# Reshaping a nanobody against a Bro-N domain-containing protein

The starting design is a 124-residue nanobody set against the strands, loops and a helix of a Bro-N domain-containing protein from Bacillales, possibly just one domain of it. Every structure and binding effect described here is predicted by computation, not measured.

Target sequence: MKTIIRISDVLFKKYGYYVPISEIGYESHEFYAEEIDEALVPKYVIEHLAEPITTESASYTDANGDYYLVMHIETGEVEPYEVWMINDEIIPNFTEMGE

Starting nanobody: QVQLVESGGGLVQPGGSLRLSCAASGFQFPVYAMGWFRQDPGKEREFVAALGGFGTKTAYADSVKGRFTISRDNAKNTLYLQMNNPKPEDTAVYYCARRDGWMLTYDSSDYAYWGQGTQVTVSS

Backbone model:
Amino acid sequence: MKTIIRISDVLFKKYGYYVPISEIGYESHEFYAEEIDEALVPKYVIEHLAEPITTESASYTDANGDYYLVMHIETGEVEPYEVWMINDEIIPNFTEMGE
Amino acid sequence: QVQLVESGGGLVQPGGSLRLSCAASGFQFPVYAMGWFRQDPGKEREFVAALGGFGTKTAYADSVKGRFTISRDNAKNTLYLQMNNPKPEDTAVYYCARRDGWMLTYDSSDYAYWGQGTQVTVSS
Repeated sequence: MKTIIRISDVLFKKYGYYVPISEIGYESHEFYAEEIDEALVPKYVIEHLAEPITTESASYTDANGDYYLVMHIETGEVEPYEVWMINDEIIPNFTEMGE
Repeated sequence: QVQLVESGGGLVQPGGSLRLSCAASGFQFPVYAMGWFRQDPGKEREFVAALGGFGTKTAYADSVKGRFTISRDNAKNTLYLQMNNPKPEDTAVYYCARRDGWMLTYDSSDYAYWGQGTQVTVSS
């Protein structure tokens, strides 16, 4: 749910997109720590979390065929751990680019 | 509903090339590990290649390393297997599979969802 709001806000701010909720892919899932790739999510983020670990993601493909996905890993903190994927690449500073 | 539909199989000459596609729907495509397996009649399914969640890792069976390439297109929800320089022993039904996790594995029993398969025949 928060990722739906997050992807909508970021795409509006960067590109002026008004993305209908019906066009946003969304999923919430639970994973055990052994199922999460340490290459993507640093050990310090997940090492103290109760299992199973809750994640949610939202995705959108624009008219140009560009694919956007945001994943949140719930940490119990105010801010979840956030990952962005644009097309086929993880983009660590996506929200900061072009601001 | 998770659905996986393979296509692109057919007859190919040794030394040629063929690209298999797996159209995926019903889930957040890049999140889960996905793989290709193959099966001859009367034999067990054999691991071919896999891609971890978010594409951070890839793995290949030794028999296909350097000849086959796994890849994906997230905008099209499609997983690919590029088969270069195929050999008669690559003849099999090829299956696309998805795991309920990010980490790839080599064991078909760890994959929860399967397509119906596509036949690849390499002429001798």

Numbering runs sequentially along each chain, without an antibody numbering scheme. Residues belong to the binder unless marked as the target's.

In CDR1, Q28 hydrogen-bonds to target S57 and S59, while P30 and V31 rest on the strands. In CDR2, F54 sits among target L40, L69, M71, M85 and I90, and K57 forms a salt bridge with target D37. CDR3 lays W102 and M103 against target E35 and I36, and framework N74 hydrogen-bonds to target N87 and D88.

Each round edits the best design so far, called the parent.

## The CDR loops and the target's strands

Round 1 makes F27→Y and P30→L in CDR1. This variant is thought to leave the binder far less able to bind the target. In the parent, F27 only grazes target E27, while P30 packs against target Y67, L69 and M85. The variant has no reliable pose, so its contacts are unknown. Losing proline's compact, rigid ring may matter, but the edits cannot be separated.

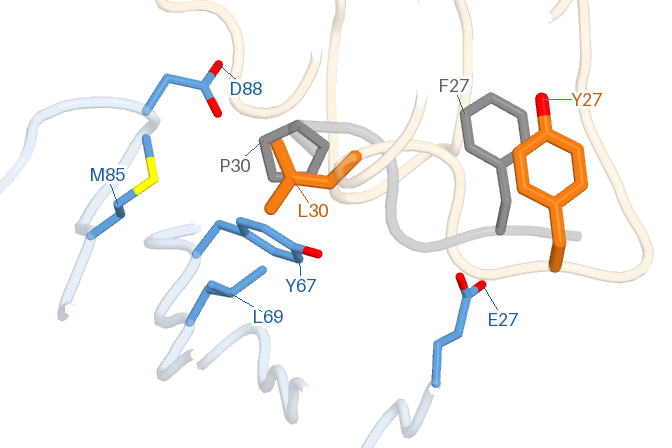
P30→L and F27→Y near target E27, Y67, L69 and M85, with old side chains gray, new ones orange and target residues blue. Here and below, any dashes link polar atoms that lie close in one sampled model; some don't hold up in repeat predictions, and the text doesn't count them.

Round 2 combines F27→Y, Q28→G and P30→T in CDR1 with T56→W in CDR2. This form is predicted to grip the target far less tightly, and it finds no convincing placement. Glycine cannot make Q28's side-chain hydrogen bonds, the proline is again gone, and a bulky ring replaces the hydroxyl that bonds to target D37. Any of these could be costly.

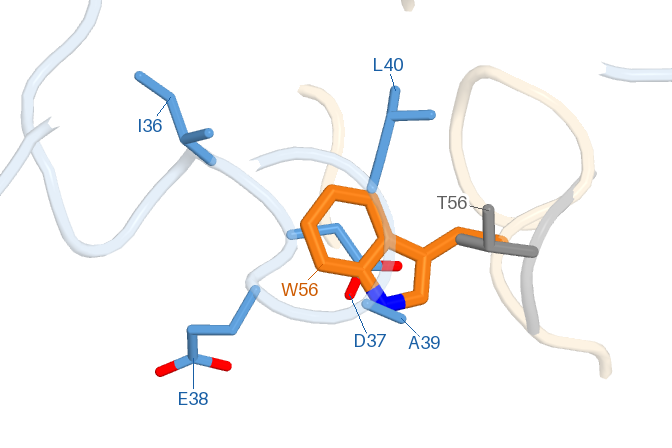
T56→W, laid onto the parent's pose, beside target I36, D37, A39 and L40.

Round 3 tries V31→L in CDR1 and G101→M in CDR3. Were the binder to take on both, the expected result would be a large loss of binding. V31 packs on target F31 and M71, and G101 skims target F31 and E35. Both edits add hydrophobic bulk, but without a trustworthy pose, contacts cannot explain the loss.

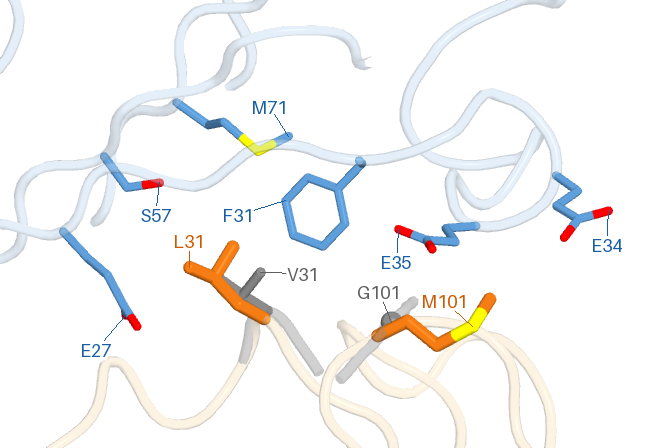
V31→L and G101→M near target F31, E34, E35 and M71.

Round 4 pairs Q28→K with V31→L. The variant is thought to leave the binder much less able to bind, and its position is unresolved. Lysine can donate hydrogen bonds but, unlike glutamine's amide, cannot accept them, which may suit target S57 and S59 poorly. Leucine at 31 remains a suspect too.

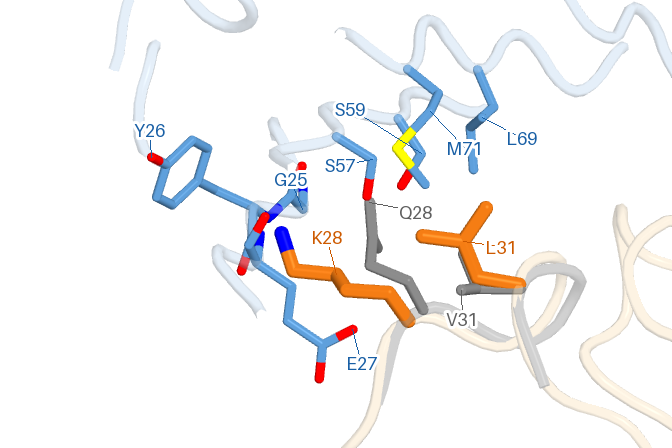
Q28→K and V31→L, laid onto the parent's pose, near target E27, S57, S59 and M71.

Round 5 makes F54→W in CDR2 and R99→L in CDR3. This form is computed to grip far less tightly, with no dependable pose. Tryptophan may be too large for the hydrophobic pocket around F54. R99 hardly reaches target E35, though removing its positive charge near an acidic surface could also hurt.

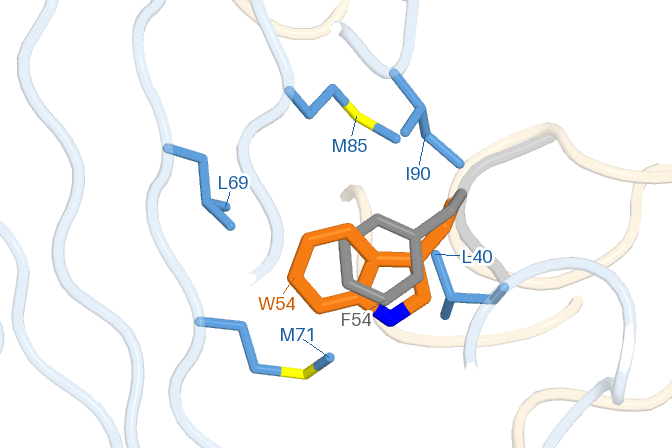
F54→W among target L40, L69, M71, M85 and I90.

Round 6 brings Q28→N and W102→L. Were the binder to adopt them, the predicted result would be an improvement in binding. The shorter amide at 28 keeps the hydrogen bonds to target S57 and S59, adds backbone-mediated ones with target G25 and E27, and packs on target L69.

In CDR3, L102 retains tryptophan's contact with target F31 and its backbone bond to target E35, but gives up the wider packing. R99 gains a salt bridge with target E35, and D100 meets target H29. Smaller side chains may let the loops settle better, although neither edit is tested alone. This variant becomes the parent.

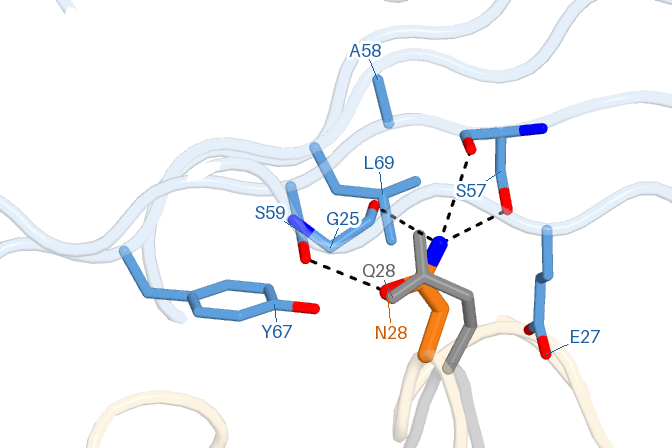
Q28→N beside target G25, E27, S57, S59 and L69.

Round 7 makes F54→Y and, in CDR3, D100→H. This variant is thought to leave the binder far less able to bind, and no clear pose emerges. Tyrosine would put a hydroxyl into a hydrophobic pocket, where burial is probably costly. Histidine also replaces the acid that lies against target H29.

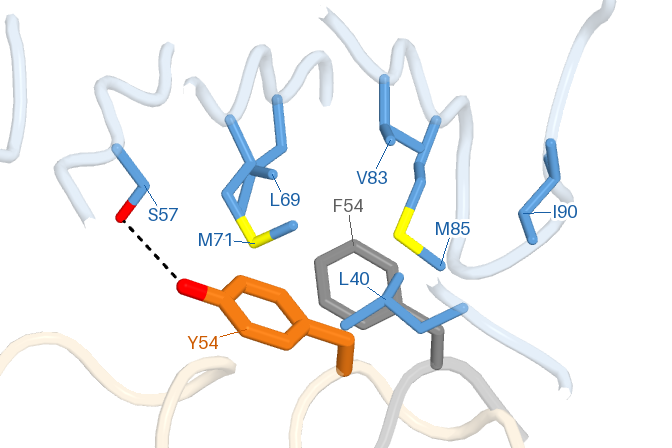
F54→Y among target L40, L69, M71, V83, M85 and I90.

Round 8 tries N28→K and D100→K. The resulting form is predicted to grip much less tightly. K28 keeps the bonds to target G25, E27 and S59 but loses target S57 and L69. K100 no longer holds target H29, and F54 slips away from target V83 and I90. Adding positive charge is evidently not enough, even against an acidic target.

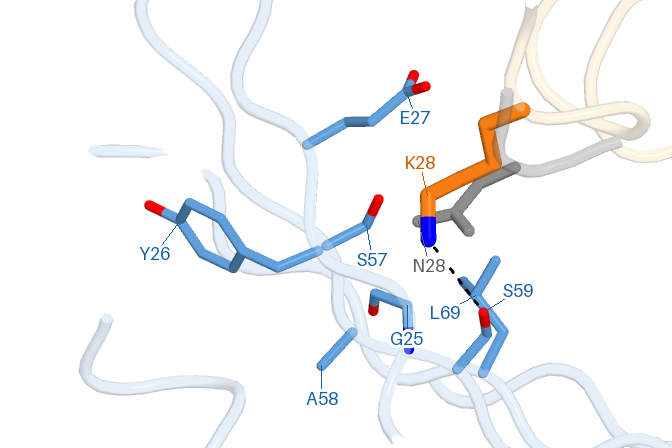
N28→K near target G25, E27, S57, S59 and L69.

## CDR3, the target's helix and the neighbouring strands

Round 9 combines F27→H in CDR1 with R99→N, G101→M and L102→K in CDR3. Were the binder to accept all four, the modelled result would be a severe loss of binding. No pose is reliable enough to read. Asparagine cannot keep R99's salt bridge with target E35, and lysine puts a charge where leucine packs on target F31. Both are plausible liabilities.

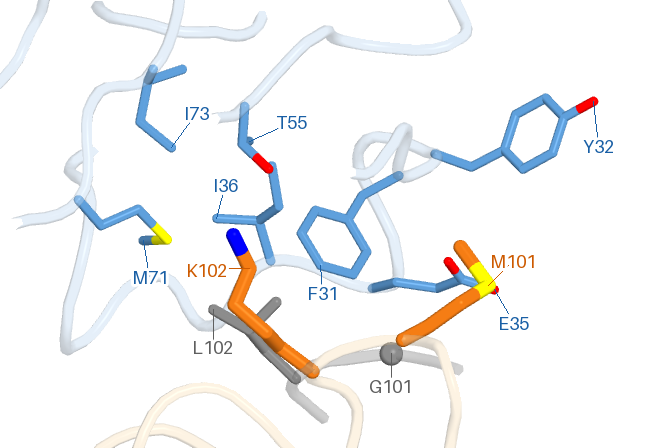
L102→K and G101→M, laid onto the parent's pose, near target F31, E35, I36 and M71.

Round 10 makes N28→D and D100→F. The variant is thought to leave the binder far less able to bind, with its placement uncertain. Aspartate has asparagine's shape, but its side chain cannot donate hydrogen bonds and may repel target E27. Phenylalanine meanwhile changes the residue facing target H29, so the cause stays open.

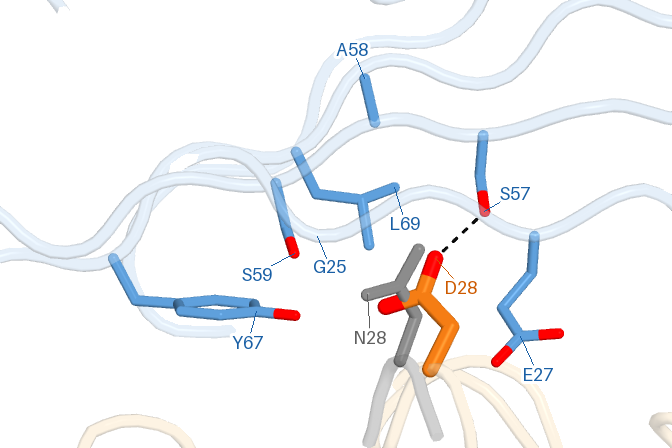
N28→D near target G25, E27, S57 and S59.

Round 11 introduces G52→S in CDR2 and M103→R in CDR3. This form is predicted to grip the target more tightly. Methionine packs on target E35 and D37, whereas arginine stays against target E35 and adds a salt bridge with target E34. Y32 gains a hydrogen bond to target H29 as D100 lets go of it.

Pairing a positive side chain with the acidic helix is the likeliest explanation. Position 52 makes no lasting contact before or after, but serine could help indirectly by shaping its loop. Both edits pass into the new parent.

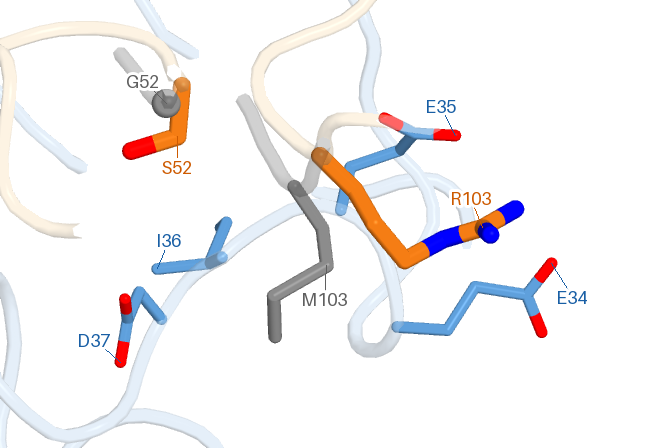
M103→R and G52→S, with target E34, E35, I36 and D37.

Round 12 makes V31→F in CDR1 and G55→A in CDR2. Were the binder to take on this pair, the computed result would be a large loss of binding. Position 31 leaves target F31 to pack on target H29, S57 and L69. A55 just brushes target D88, which forms a salt bridge with framework R72. However, N28 loses hydrogen bonds to target S57 and S59 and its packing on target L69. In this setting, the ring may gain its place at its neighbour's expense.

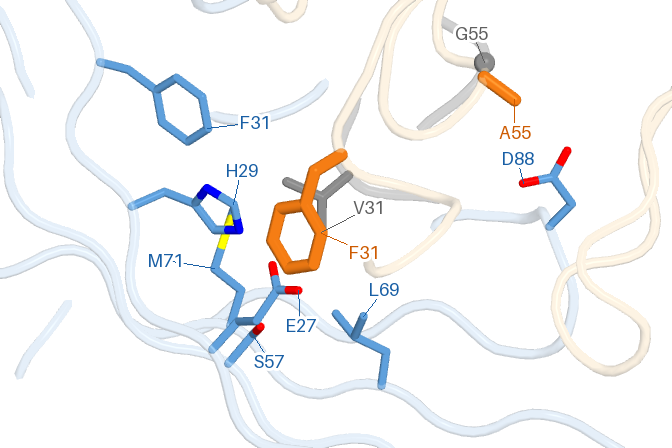
V31→F and G55→A near target H29, F31, S57, L69 and D88.

Round 13 tries Y32→F in CDR1 and G101→Y in CDR3. This variant is thought to leave the binder less able to bind. F32 packs on target H29 and F31, but without a hydroxyl it loses the hydrogen bonds to target E27 and H29. Y101 rests on target E35, which loses its salt bridge with R99 and its bond to R103's backbone. The new packing seems not to repay those polar losses.

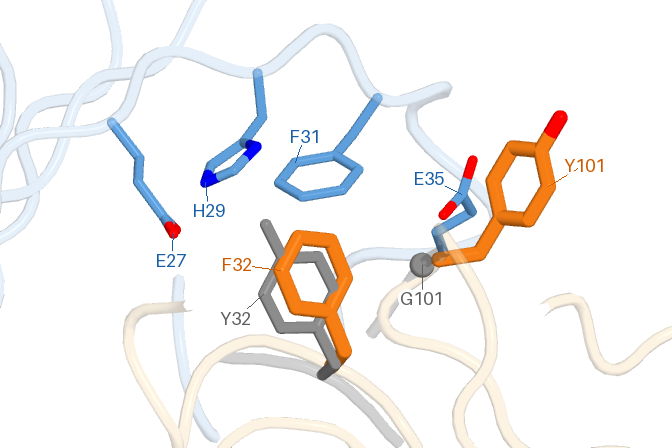
Y32→F and G101→Y near target E27, H29, F31 and E35.

Round 14 combines F29→I and V31→F in CDR1, G55→A in CDR2 and G101→H in CDR3. This form is expected to grip the target more tightly. The binder's F31 lies across target E27, H29, S57 and L69, and A55 packs on target D88. H101, where glycine made only a glancing contact, hydrogen-bonds to target E34 and packs on target E35. N28 trades several hydrogen bonds for a side-chain bond to target E27.

Round 12 puts V31→F and G55→A on the same parent, so the reversal comes from adding F29→I, G101→H or both. Histidine offers a visible new bond. I29 loses phenylalanine's faint contact with target Y67, but might change how CDR1 sits. All four edits are carried forward.

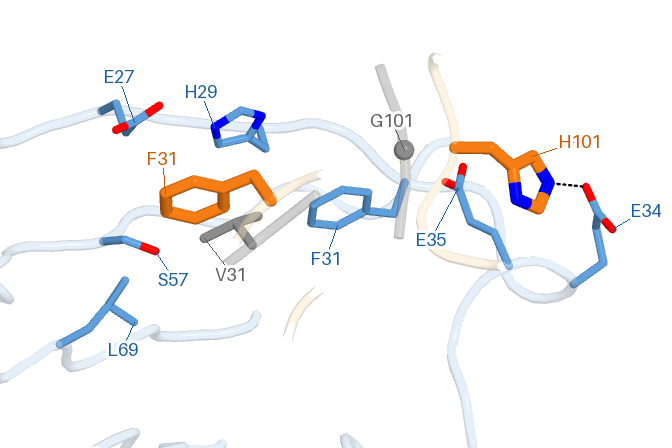
V31→F and G101→H near target E27, H29, E34, E35, S57 and L69.

## The hydrophobic pocket and its surroundings

Round 15 makes P30→I in CDR1, F54→I and A55→R in CDR2, and H101→N in CDR3. Were the binder to take these on, the predicted result would be a loss of binding. I30 loses target Y67, I54 loses target L69, and N101 lacks histidine's bond to target E34. R103 also loosens from target E35 and I36. R55 adds a salt bridge and a hydrogen bond with target D88, but these apparently do not offset the losses.

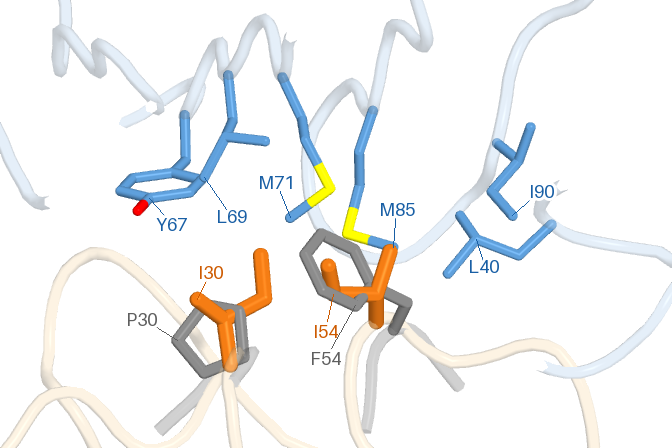
F54→I and P30→I among target L40, Y67, L69, M71, M85 and I90.

Round 16 pairs T56→M in CDR2 with L102→K in CDR3. The variant is thought to leave the binder far less able to bind, and it has no credible pose. In the parent, T56 fits against target D37, A39 and L40, while L102 packs on target F31, E35 and I36. Methionine may be too long for the first site, and lysine too polar for the second.

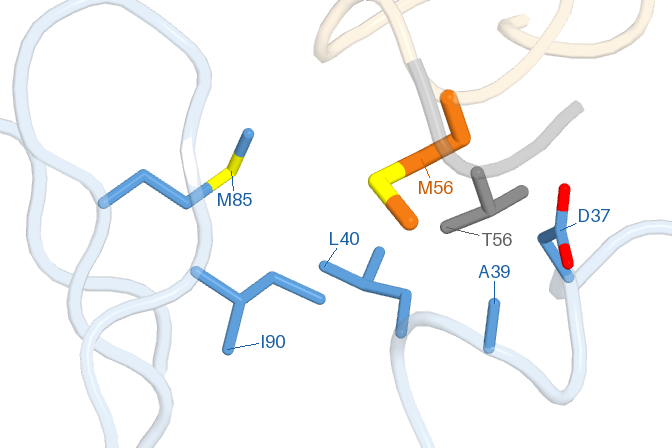
T56→M beside target D37, A39 and L40.

Round 17 makes F31→I in CDR1 and R103→K in CDR3. This form is predicted to grip far less tightly. Isoleucine keeps only target L69 from the ring's broad footprint. Lysine still packs on target E35, but loses arginine's hydrogen bonds to the backbone of target E34 and I36 and its salt bridge, which in this parent is with target D37. N28 regains some earlier bonds, yet that seems a poor trade for a flat ring and arginine's branched array of donors.

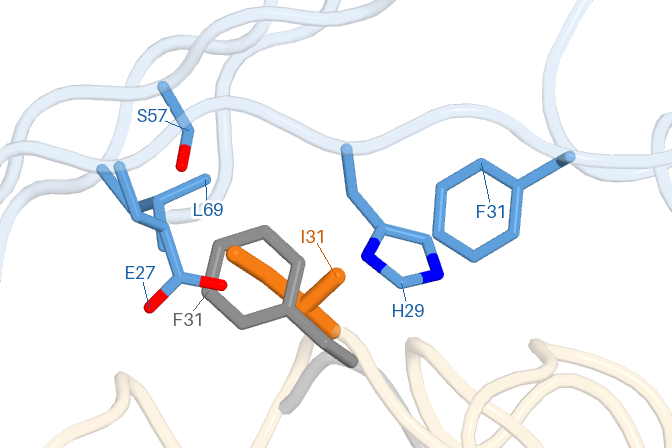
F31→I near target E27, H29, F31, S57 and L69.

## What this target wants from a binder

The best design overall comes from round 14 and carries Q28→N, F29→I, V31→F, G52→S, G55→A, G101→H, W102→L and M103→R. It is predicted to bind far better than the start, and its interface is modelled with confidence.

Final nanobody: QVQLVESGGGLVQPGGSLRLSCAASGFNIPFYAMGWFRQDPGKEREFVAALSGFATKTAYADSVKGRFTISRDNAKNTLYLQMNNPKPEDTAVYYCARRDHLRLTYDSSDYAYWGQGTQVTVSS

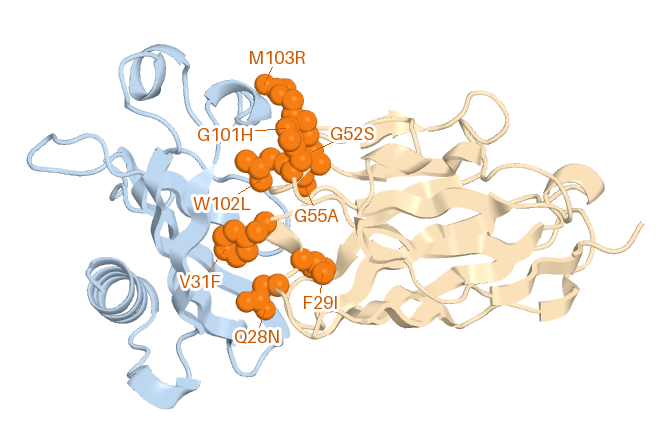
The whole final complex, with the target pale blue, the binder pale orange and side chains that differ from the start as orange spheres.

Every round changes several residues, so preferences at single positions are inferences. On the hydrophobic face, the predictions favor phenylalanine at 54 among target L40, L69, M71, M85 and I90, with proline at 30 against target Y67, L69 and M85. Next to these they favor a short, neutral amide at 28 and tyrosine at 32. Phenylalanine at 31 covers the strands, but is favored only in the company of I29 and H101.

Along the acidic helix and the loop after it, the predictions favor histidine at 101 bonding to target E34, leucine at 102 on target F31 and I36, and arginine at 103 reaching target D37 and the nearby backbone. Compact T56 rests on that loop, while A55 and framework R72 and N74 hold target D88.

The predictions argue against replacing P30 or F54, putting a charge at 28 or 102, enlarging T56, or treating lysine as a substitute for R103. They favor close packing on the target's hydrophobic strands, with polar groups placed where its acidic side chains and exposed backbone can answer them.